# Fitting a Helical Minibinder to a CBS Domain Protein

A protein surface that mixes hydrocarbon with charge poses two problems at once. A binder must cover the nonpolar side chains closely enough to exclude water, while leaving the polar groups either solvated or paired. The target here, a CBS domain-containing protein from Calditrichota, presents such a surface, built mostly from helices.

Target sequence: MDSEKLRAPIHSLNPPTPICVNQEEKLKEVIKTMKDHHIGCVCVVDGQNKLQGIFSERDVLTRVVNKKLDTENTPVKEVMTPDPEYLFYDDEIAFALNRMHVGGFRHIPLLDLEGKPRGIISIKDIISYLIKHLKQTN

The starting binder has 64 residues, arranged as two helices joined by a loop: HEEEIRRMAEEIAEIFMEVIEEFERRSGGGRRSRRERREFNEEQMRYWRRESLRALREAFEEEQ

Here is the predicted structure of the unmutated complex.
Amino acid sequence: MDSEKLRAPIHSLNPPTPICVNQEEKLKEVIKTMKDHHIGCVCVVDGQNKLQGIFSERDVLTRVVNKKLDTENTPVKEVMTPDPEYLFYDDEIAFALNRMHVGGFRHIPLLDLEGKPRGIISIKDIISYLIKHLKQTN
Amino acid sequence: HEEEIRRMAEEIAEIFMEVIEEFERRSGGGRRSRRERREFNEEQMRYWRRESLRALREAFEEEQ
């Protein structure tokens, strides 16, 4: 059983640098940023670059489009997921999987010791990691 | 190709469930009945199989 591959540290996933937006930024601009960078999730930060929340494509569908919000005048902090679960680069991938499972969410930001986002991982990243390692055994 | 994708998705889901069950054991396991635990695990296995299939199909579609 290859579950031991998930005991590796999170940095083994080569997590991408997160795209960050300020919590006061308007939804229209935040959504444009997500489209322009082809990303499914952004980290929402304050003026000191400290993590305040996350905002995902799922949030766009469920909290913005379905609610018909005024995207030009609504700041992202009003619809983001505040105070998200977070981890560090040295935490086990398995721990991230369990947190996503228990909490029912699909992304976890990775913070440094100052609370600033350094990375972000998703269920898809973990699956991709396993796909790569399953192919290596044959 | 579809058979291989389904096989990999099953293997990934089994790996995920093994990890999740290990964390449940470390946290004291709870006091669910054997039937409730089996039903919960079956539901979670279906969930992770579906998620793995989605990811696998996306990975292979770029190589049409």
């Amino acid at each position: 059983m290859d579950s031991e591959k998930l005991r590796a540290p999170i940095h083994s996933l080569n997590p991408p640098t997160p795209i960050c937006v300020n919590q006061e930024e308007k939804l229209k601009e935040v959504i444009k940023t997500m489209k322009d960078h082809h990303i499914g999730c952004v980290c929402v930060v304050d003026g000191q670059n400290k993590l305040q929340g996350i905002f995902s494509e799922r949030d766009v569908l469920t909290r913005v489009v379905n609610k018909k919000l005024d995207t030009e005048n609504t700041p992202v902090k009003e619809v983001m997921t505040p105070d998200p679960e977070y981890l560090f680069y040295d935490d086990e991938i398995a721990f991230a999987l369990n947190r996503m499972h228990v909490g029912g969410f699909r992304h976890i930001p990775l913070l440094d010791l100052e609370g600033k986002p350094r990375g972000i991982i998703s269920i898809k990243d973990i699956i991709s990691y396993l796909i790569k390692h399953l192919k290596q055994t044959n | 190709h579809e058979e291989e994708i389904r096989r990999m998705a099953e293997e990934i889901a089994e790996i995920f469930m093994e990890v999740i069950e290990e964390f449940e054991r470390r946290s004291g396991g709870g006091r669910r009945s054997r039937r409730e635990r089996r039903e919960f695990n079956e539901e979670q296995m279906r969930y992770w199989r579906r998620e793995s299939l989605r990811a696998l199909r996306e990975a292979f579609e770029e190589e049409q």

Every structure below is computed, and every judgment about binding is inferred from those models rather than measured. Each mutant is made from, and compared with, the best design so far, called the parent. Replacements are always in the binder, and the target's residues are identified as such.

## Mutant 1

With Glu18 to Phe and Leu56 to Asp, the predicted interface is far worse than the parent's. In the parent, Glu18 in helix 1 hydrogen-bonds to target Ser3, and Leu56 in helix 2 rests on target Ile131. The mutant cannot be placed reliably on the target. A carboxylate beside isoleucine is a plausible cause, since burying an unpaired charge is costly.

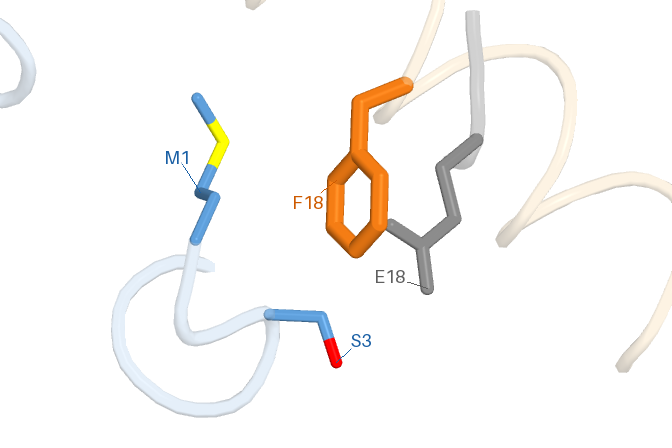
Glu18 to Phe near target Met1 and Ser3, with the old side chain in gray, the new one in orange and target residues in blue. In every panel, a dashed line is a polar contact in that particular model; the discussion ignores those that don't recur across predictions.

## Mutant 2

Modelling Glu11 to Leu, Phe23 to Tyr and Glu58 to Gln suggests poorer binding. In helix 1, Leu11 loses the glutamate's contact with target Leu134, while Tyr23 keeps the ring against target Ala94, Phe95 and Asn98. In helix 2, the salt bridge from position 58 to target Lys124 becomes a hydrogen bond. The lost packing, the lost charge pair or the added hydroxyl could each contribute.

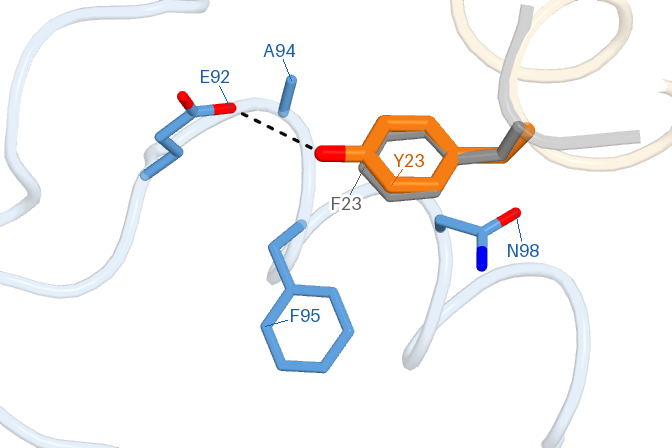
Phe23 to Tyr beside target Glu92, Ala94, Phe95 and Asn98.

## Mutant 3

Versus the parent, the mutant with Met8 to Arg and Arg31 to Gly is predicted to be the weaker binder. Met8, early in helix 1, lies against target Ile131, which the arginine only grazes. Position 31, in the loop, makes no lasting contact in either form. Lost nonpolar packing is the simplest reading, although glycine may also loosen the loop.

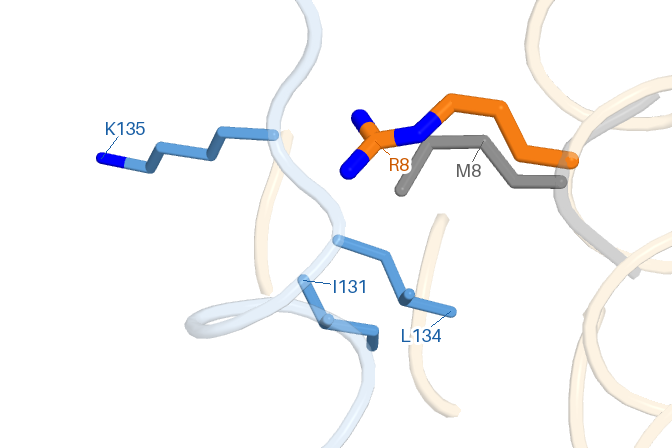
Met8 to Arg near target Ile131, Leu134 and Lys135.

## Mutant 4

For Glu18 to Asp with Ile20 to Trp, the computed interface is far worse than the parent's. Glu18 originally reaches target Ser3, and Ile20, also in helix 1, touches target His101. No dependable binding geometry emerges for the mutant. The bulky indole may not fit, and aspartate is both shorter than glutamate and less favorable in a helix.

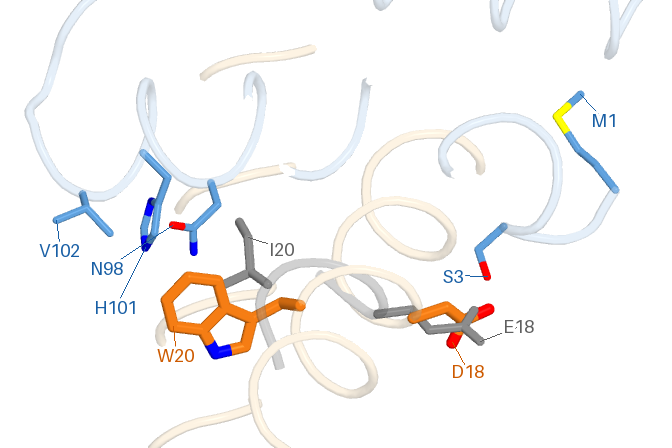
Ile20 to Trp and Glu18 to Asp, with target Ser3, Asn98, His101 and Val102.

## Mutant 5

Modelling Glu18 to Leu and Trp48 to Phe suggests essentially unchanged binding, and the parent is kept. Leu18 trades the hydrogen bond to target Ser3 for contact with target Met1. In helix 2, Trp48 spans target Leu97, His101 and Ile123, whereas Phe48 retains only the first. Binder Phe16 picks up target Ile123. Either the lost interactions matter little or the new ones offset them.

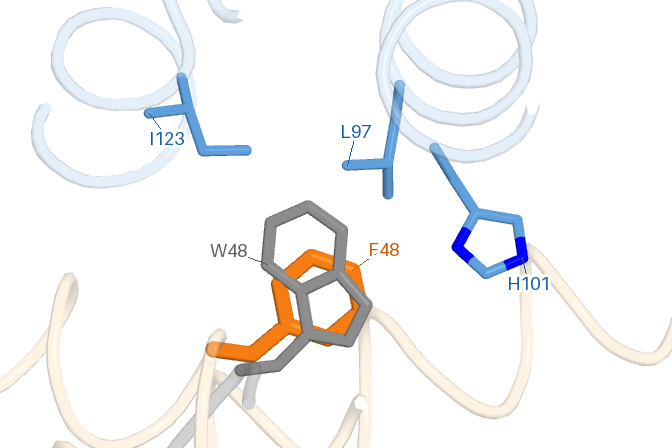
Trp48 to Phe among target Leu97, His101 and Ile123.

## Mutant 6

Against the parent, the combination of Phe40 to Leu and Leu56 to Lys is expected to be the weaker binder. In the parent's helix 2, Phe40 only brushes target His101, while Leu56 covers target Ile131. The mutant's placement is uncertain. Charges of both signs at position 56 have now accompanied a loss, which suggests a preference for hydrocarbon there.

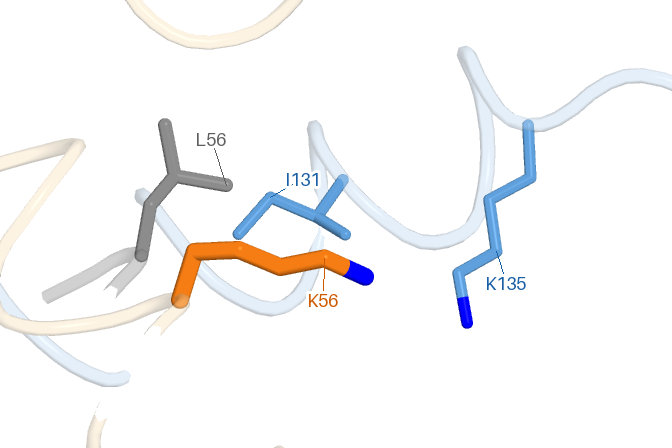
Leu56 to Lys near target Ile131 and Lys135.

## Mutant 7

With Glu11 to Arg, Phe16 to Met and Ala55 to Gln, the predicted interface is far better than the parent's. Arg11 keeps the contact with target Leu134 and adds a salt bridge to target Asp2. Ala55, in helix 2, touches target Ile127; the longer glutamine instead hydrogen-bonds to the backbone of target Lys124 and lies along target Ser128 and Ile131.

In the middle of helix 1, Met16 retains target Leu97, Ile127 and Leu130 but gives up target Leu6 and Ile126. Nearby, Ile20 gains target Leu97 and Asn98, while Ile15 leaves target Leu6 and Glu18 leaves target Ser3. New polar pairs around a more flexible core may explain the gain, but no single replacement can be credited. All three pass into the new parent.

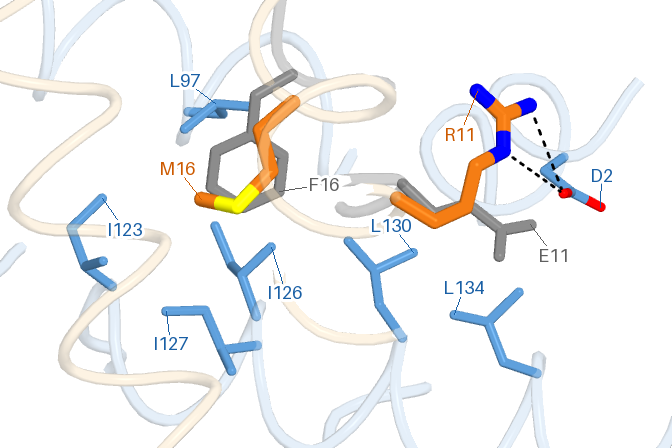
Phe16 to Met and Glu11 to Arg, with target Asp2, Leu97, Ile127, Leu130 and Leu134.

## Mutant 8

Modelling Ile12 to Val and Phe23 to Ala suggests poorer binding. Ile12, in helix 1, meets target Ile127, Leu130, Ile131 and Leu134, and valine reaches only the first two. Ala23 keeps target Asn98 but uncovers target Ala94 and Phe95. Removing a whole ring probably costs more than removing one carbon, although this mutant cannot separate the effects.

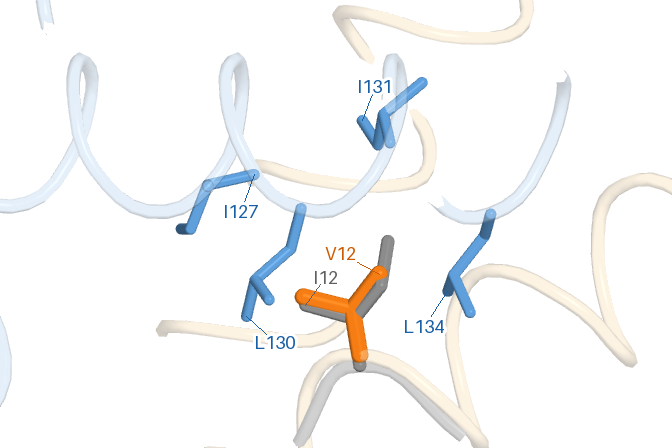
Ile12 to Val beside target Ile127, Leu130, Ile131 and Leu134.

## Mutant 9

Versus the parent, the mutant with Glu22 to Leu, Phe23 to Ile and Glu24 to Leu is predicted to be much the weaker binder. Of these neighbors in helix 1, only Phe23 is well engaged in the parent: Glu22 has no stable partner, and Glu24 skims target His101. The mutant's model is too uncertain to interpret, but a branched isoleucine may substitute poorly for a flat ring.

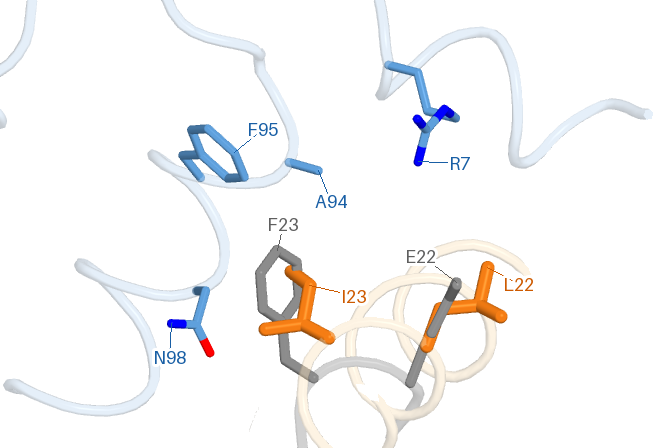
Phe23 to Ile and Glu22 to Leu near target Arg7, Ala94, Phe95 and Asn98.

## Mutant 10

For Arg11 to Leu, Ile12 to Glu and Ile20 to Phe, the computed interface is far worse than the parent's. No trustworthy complex results, so the causes must be inferred. Leu11 cannot form the salt bridge to target Asp2, Glu12 brings charge to the nonpolar patch around target Leu130, and Phe20 adds bulk where isoleucine fits against target Leu97, Asn98 and His101.

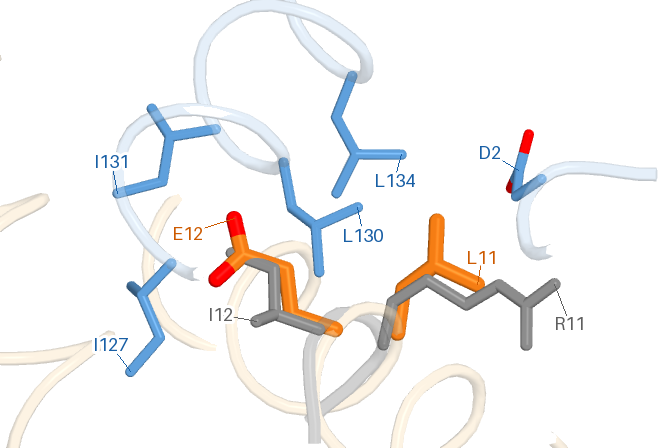
Ile12 to Glu and Arg11 to Leu, overlaid on the parent's pose, with target Asp2, Ile127, Leu130, Ile131 and Leu134.

## Mutant 11

Modelling Ile15 to Leu, Phe23 to Ala and Phe60 to Glu suggests much poorer binding. Ile15, in helix 1, bridges target Asp2 and Ser3 to target Leu130 and Leu134, but leucine meets only target Met1 and Asp2. Ala23 again loses target Ala94 and Phe95, and position 60 stays off the interface. Since leucine and isoleucine are isomers, shape may matter at position 15 as well as hydrophobicity.

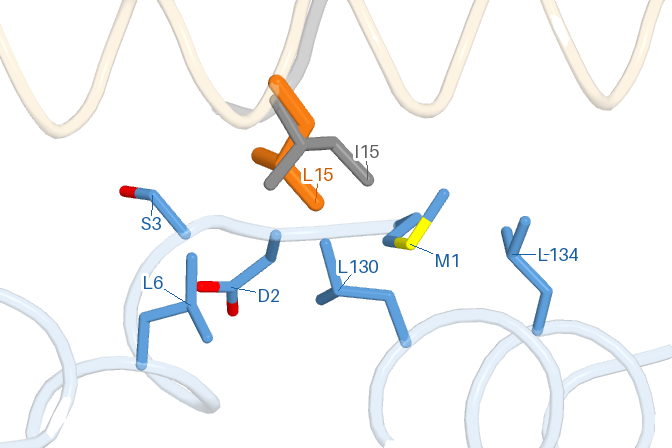
Ile15 to Leu among target Met1, Asp2, Ser3, Leu130 and Leu134.

## Mutant 12

Against the parent, the mutant with Ile12 to Tyr, Phe23 to Tyr and Phe60 to Arg is expected to bind far more weakly. Tyr12 loses target Ile127, and neighboring Ile15 loses target Leu130. Tyr23 keeps its packing and adds a hydrogen bond to target Glu92, while Arg60 finds no regular partner. A large ring at position 12 may disturb the core by more than that bond repays.

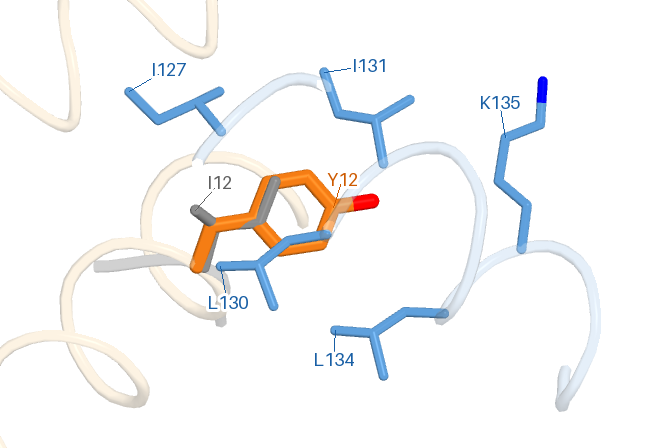
Ile12 to Tyr beside target Ile127, Leu130, Ile131 and Leu134.

## Mutant 13

With Val19 to Ile and Gln44 to Ile, the predicted interface is worse than the parent's. In helix 1, Ile19 keeps valine's contacts with target Leu6, Ala94 and Leu97 and adds target Ser3. In helix 2, position 44 touches target His101 in both forms. These contacts do not explain the loss.

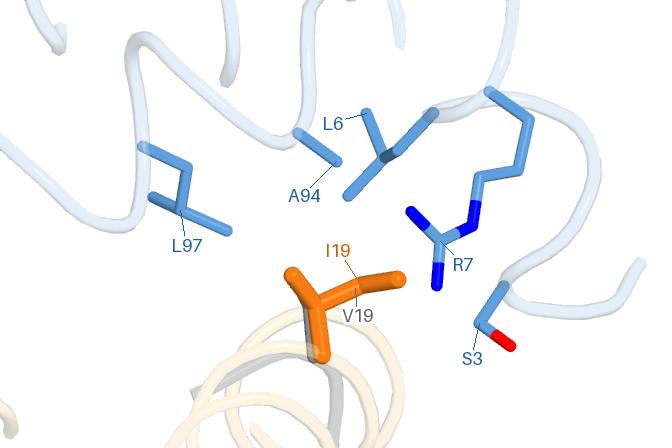
Val19 to Ile among target Ser3, Leu6, Ala94 and Leu97.

## Mutant 14

Modelling Phe23 to Arg and Glu51 to Lys suggests much poorer binding. Arg23 holds target Asn98 but loses target Ala94 and Phe95. In helix 2, position 51 exchanges target Lys124 for target Ile123, Asn41 loses a hydrogen bond to target His101, and Tyr47 parts from target Arg106. Besides the missing ring, added positive charge near the target's basic residues may be unfavorable.

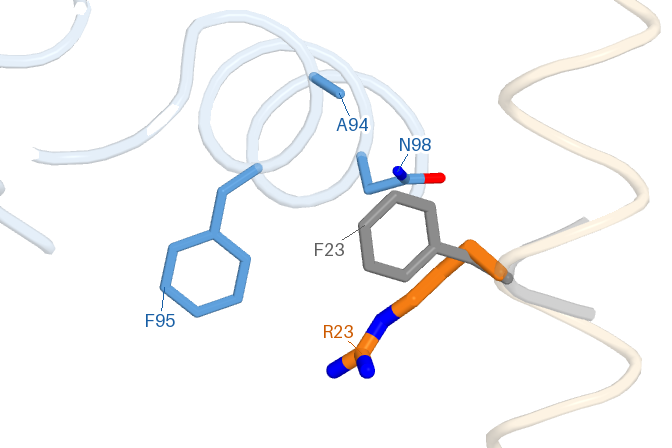
Phe23 to Arg beside target Ala94, Phe95 and Asn98.

## Mutant 15

Versus the parent, the mutant with Met8 to Leu, Met16 to Phe and Glu51 to Arg is predicted to be the weaker binder. Leu8 sits more firmly on target Leu134 and Lys135, and Phe16 regains target Leu6 and Ile126. However, Arg51 loses target Lys124, Ile12 loses target Ile131, and Ile20 loses target Leu97 and Asn98. Closer packing at one position may thus come at the expense of others.

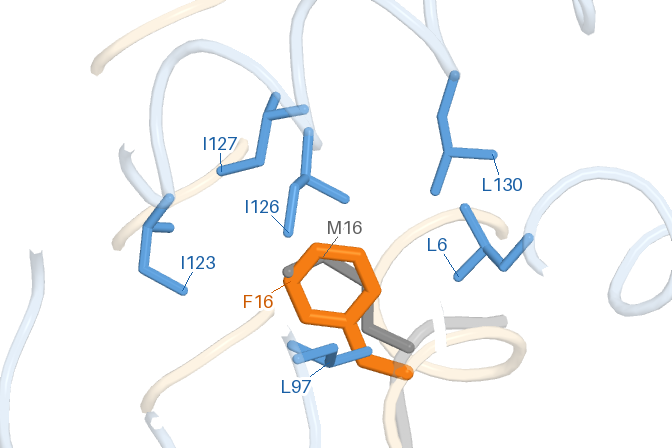
Met16 to Phe among target Leu6, Leu97, Ile126, Ile127 and Leu130.

## Mutant 16

For Ile20 to Lys with Ser52 to Met, the computed interface is far worse than the parent's. In the parent, Ile20 lies against target Leu97, Asn98 and His101, and Ser52 in helix 2 just reaches target Ile127 and Ile131. The mutant has no well-defined placement. Lysine may bury a charge, and methionine may need more room than position 52 offers.

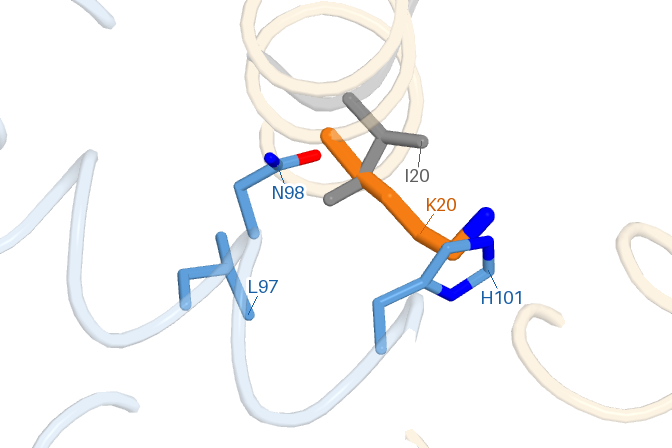
Ile20 to Lys, overlaid on the parent's pose, with target Leu97, Asn98 and His101.

## Mutant 17

Modelling Ile12 to Val and Ser52 to Ala suggests better binding, and both replacements enter the new parent. Val12 again keeps only target Ile127 and Leu130, and Met8 settles against target Lys135. Ala52, like serine, lightly touches target Ile127 and Ile131. The contacts do not clearly explain the gain, though alanine favors helices and has no hydroxyl to desolvate. Valine's presence here also points to Ala23 as the likelier liability in mutant 8.

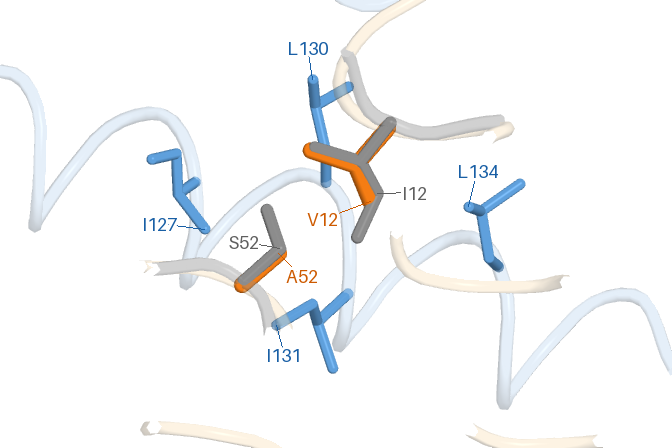
Ile12 to Val and Ser52 to Ala near target Ile127, Leu130, Ile131 and Leu134.

## Mutant 18

Against the parent, the combination of Glu51 to Arg and Ala52 to Leu is expected to bind far more weakly. The parent's Glu51 lies along target Lys124 and Ile127, with Ala52 just touching the target beside it. The mutant cannot be positioned with confidence. Arginine may repel the lysine, and leucine, like methionine earlier, may overfill position 52.

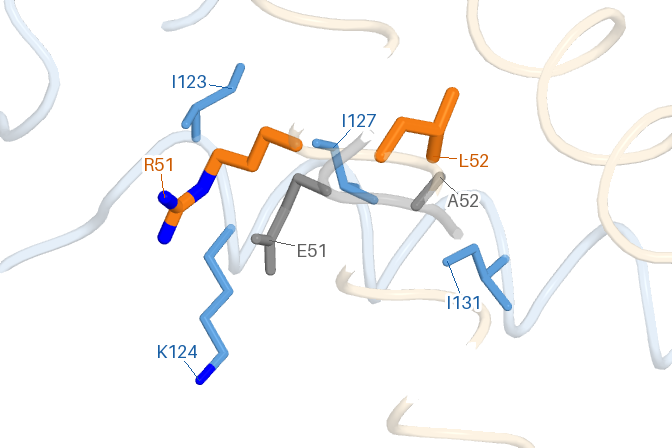
Glu51 to Arg and Ala52 to Leu near target Ile123, Lys124, Ile127 and Ile131.

## What the target asks of a binder

The best design is mutant 17, which is predicted to bind far better than the starting sequence. It carries Glu11 to Arg, Ile12 to Val, Phe16 to Met, Ser52 to Ala and Ala55 to Gln.

Final sequence: HEEEIRRMAERVAEIMMEVIEEFERRSGGGRRSRRERREFNEEQMRYWRREALRQLREAFEEEQ

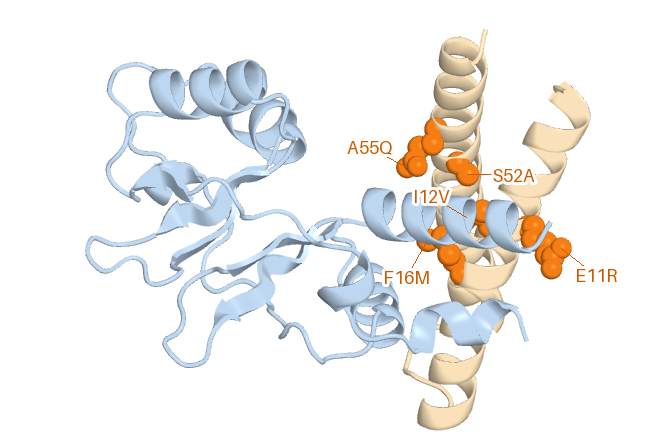
The final complex, with the target in pale blue, the binder in pale orange and side chains that differ from the start as orange spheres.

The predictions favor a nonpolar stripe along helix 1. Met8, Val12, Ile15 and Met16 cover the target helix from Ile127 to Lys135, while Val19, Ile20 and Phe23 cover the target helix from Ala94 to His101. Of the residues tried at position 23, only aromatic ones are seen to reach target Ala94 and Phe95. Helix 2 extends the cover, with Trp48 on target Ile127, Leu56 on target Ile131 and a small residue at position 52.

Around this core, the models favor matched polar groups: Arg11 with target Asp2, Asn41 with target His101, and Gln55 with the backbone of target Lys124. They disfavor charge at positions 8, 12, 20, 23 and 56, positive charge at 51, and extra bulk at 12, 20 and 52. Because every mutant combines replacements, each preference is an inference, strongest where several mutants agree.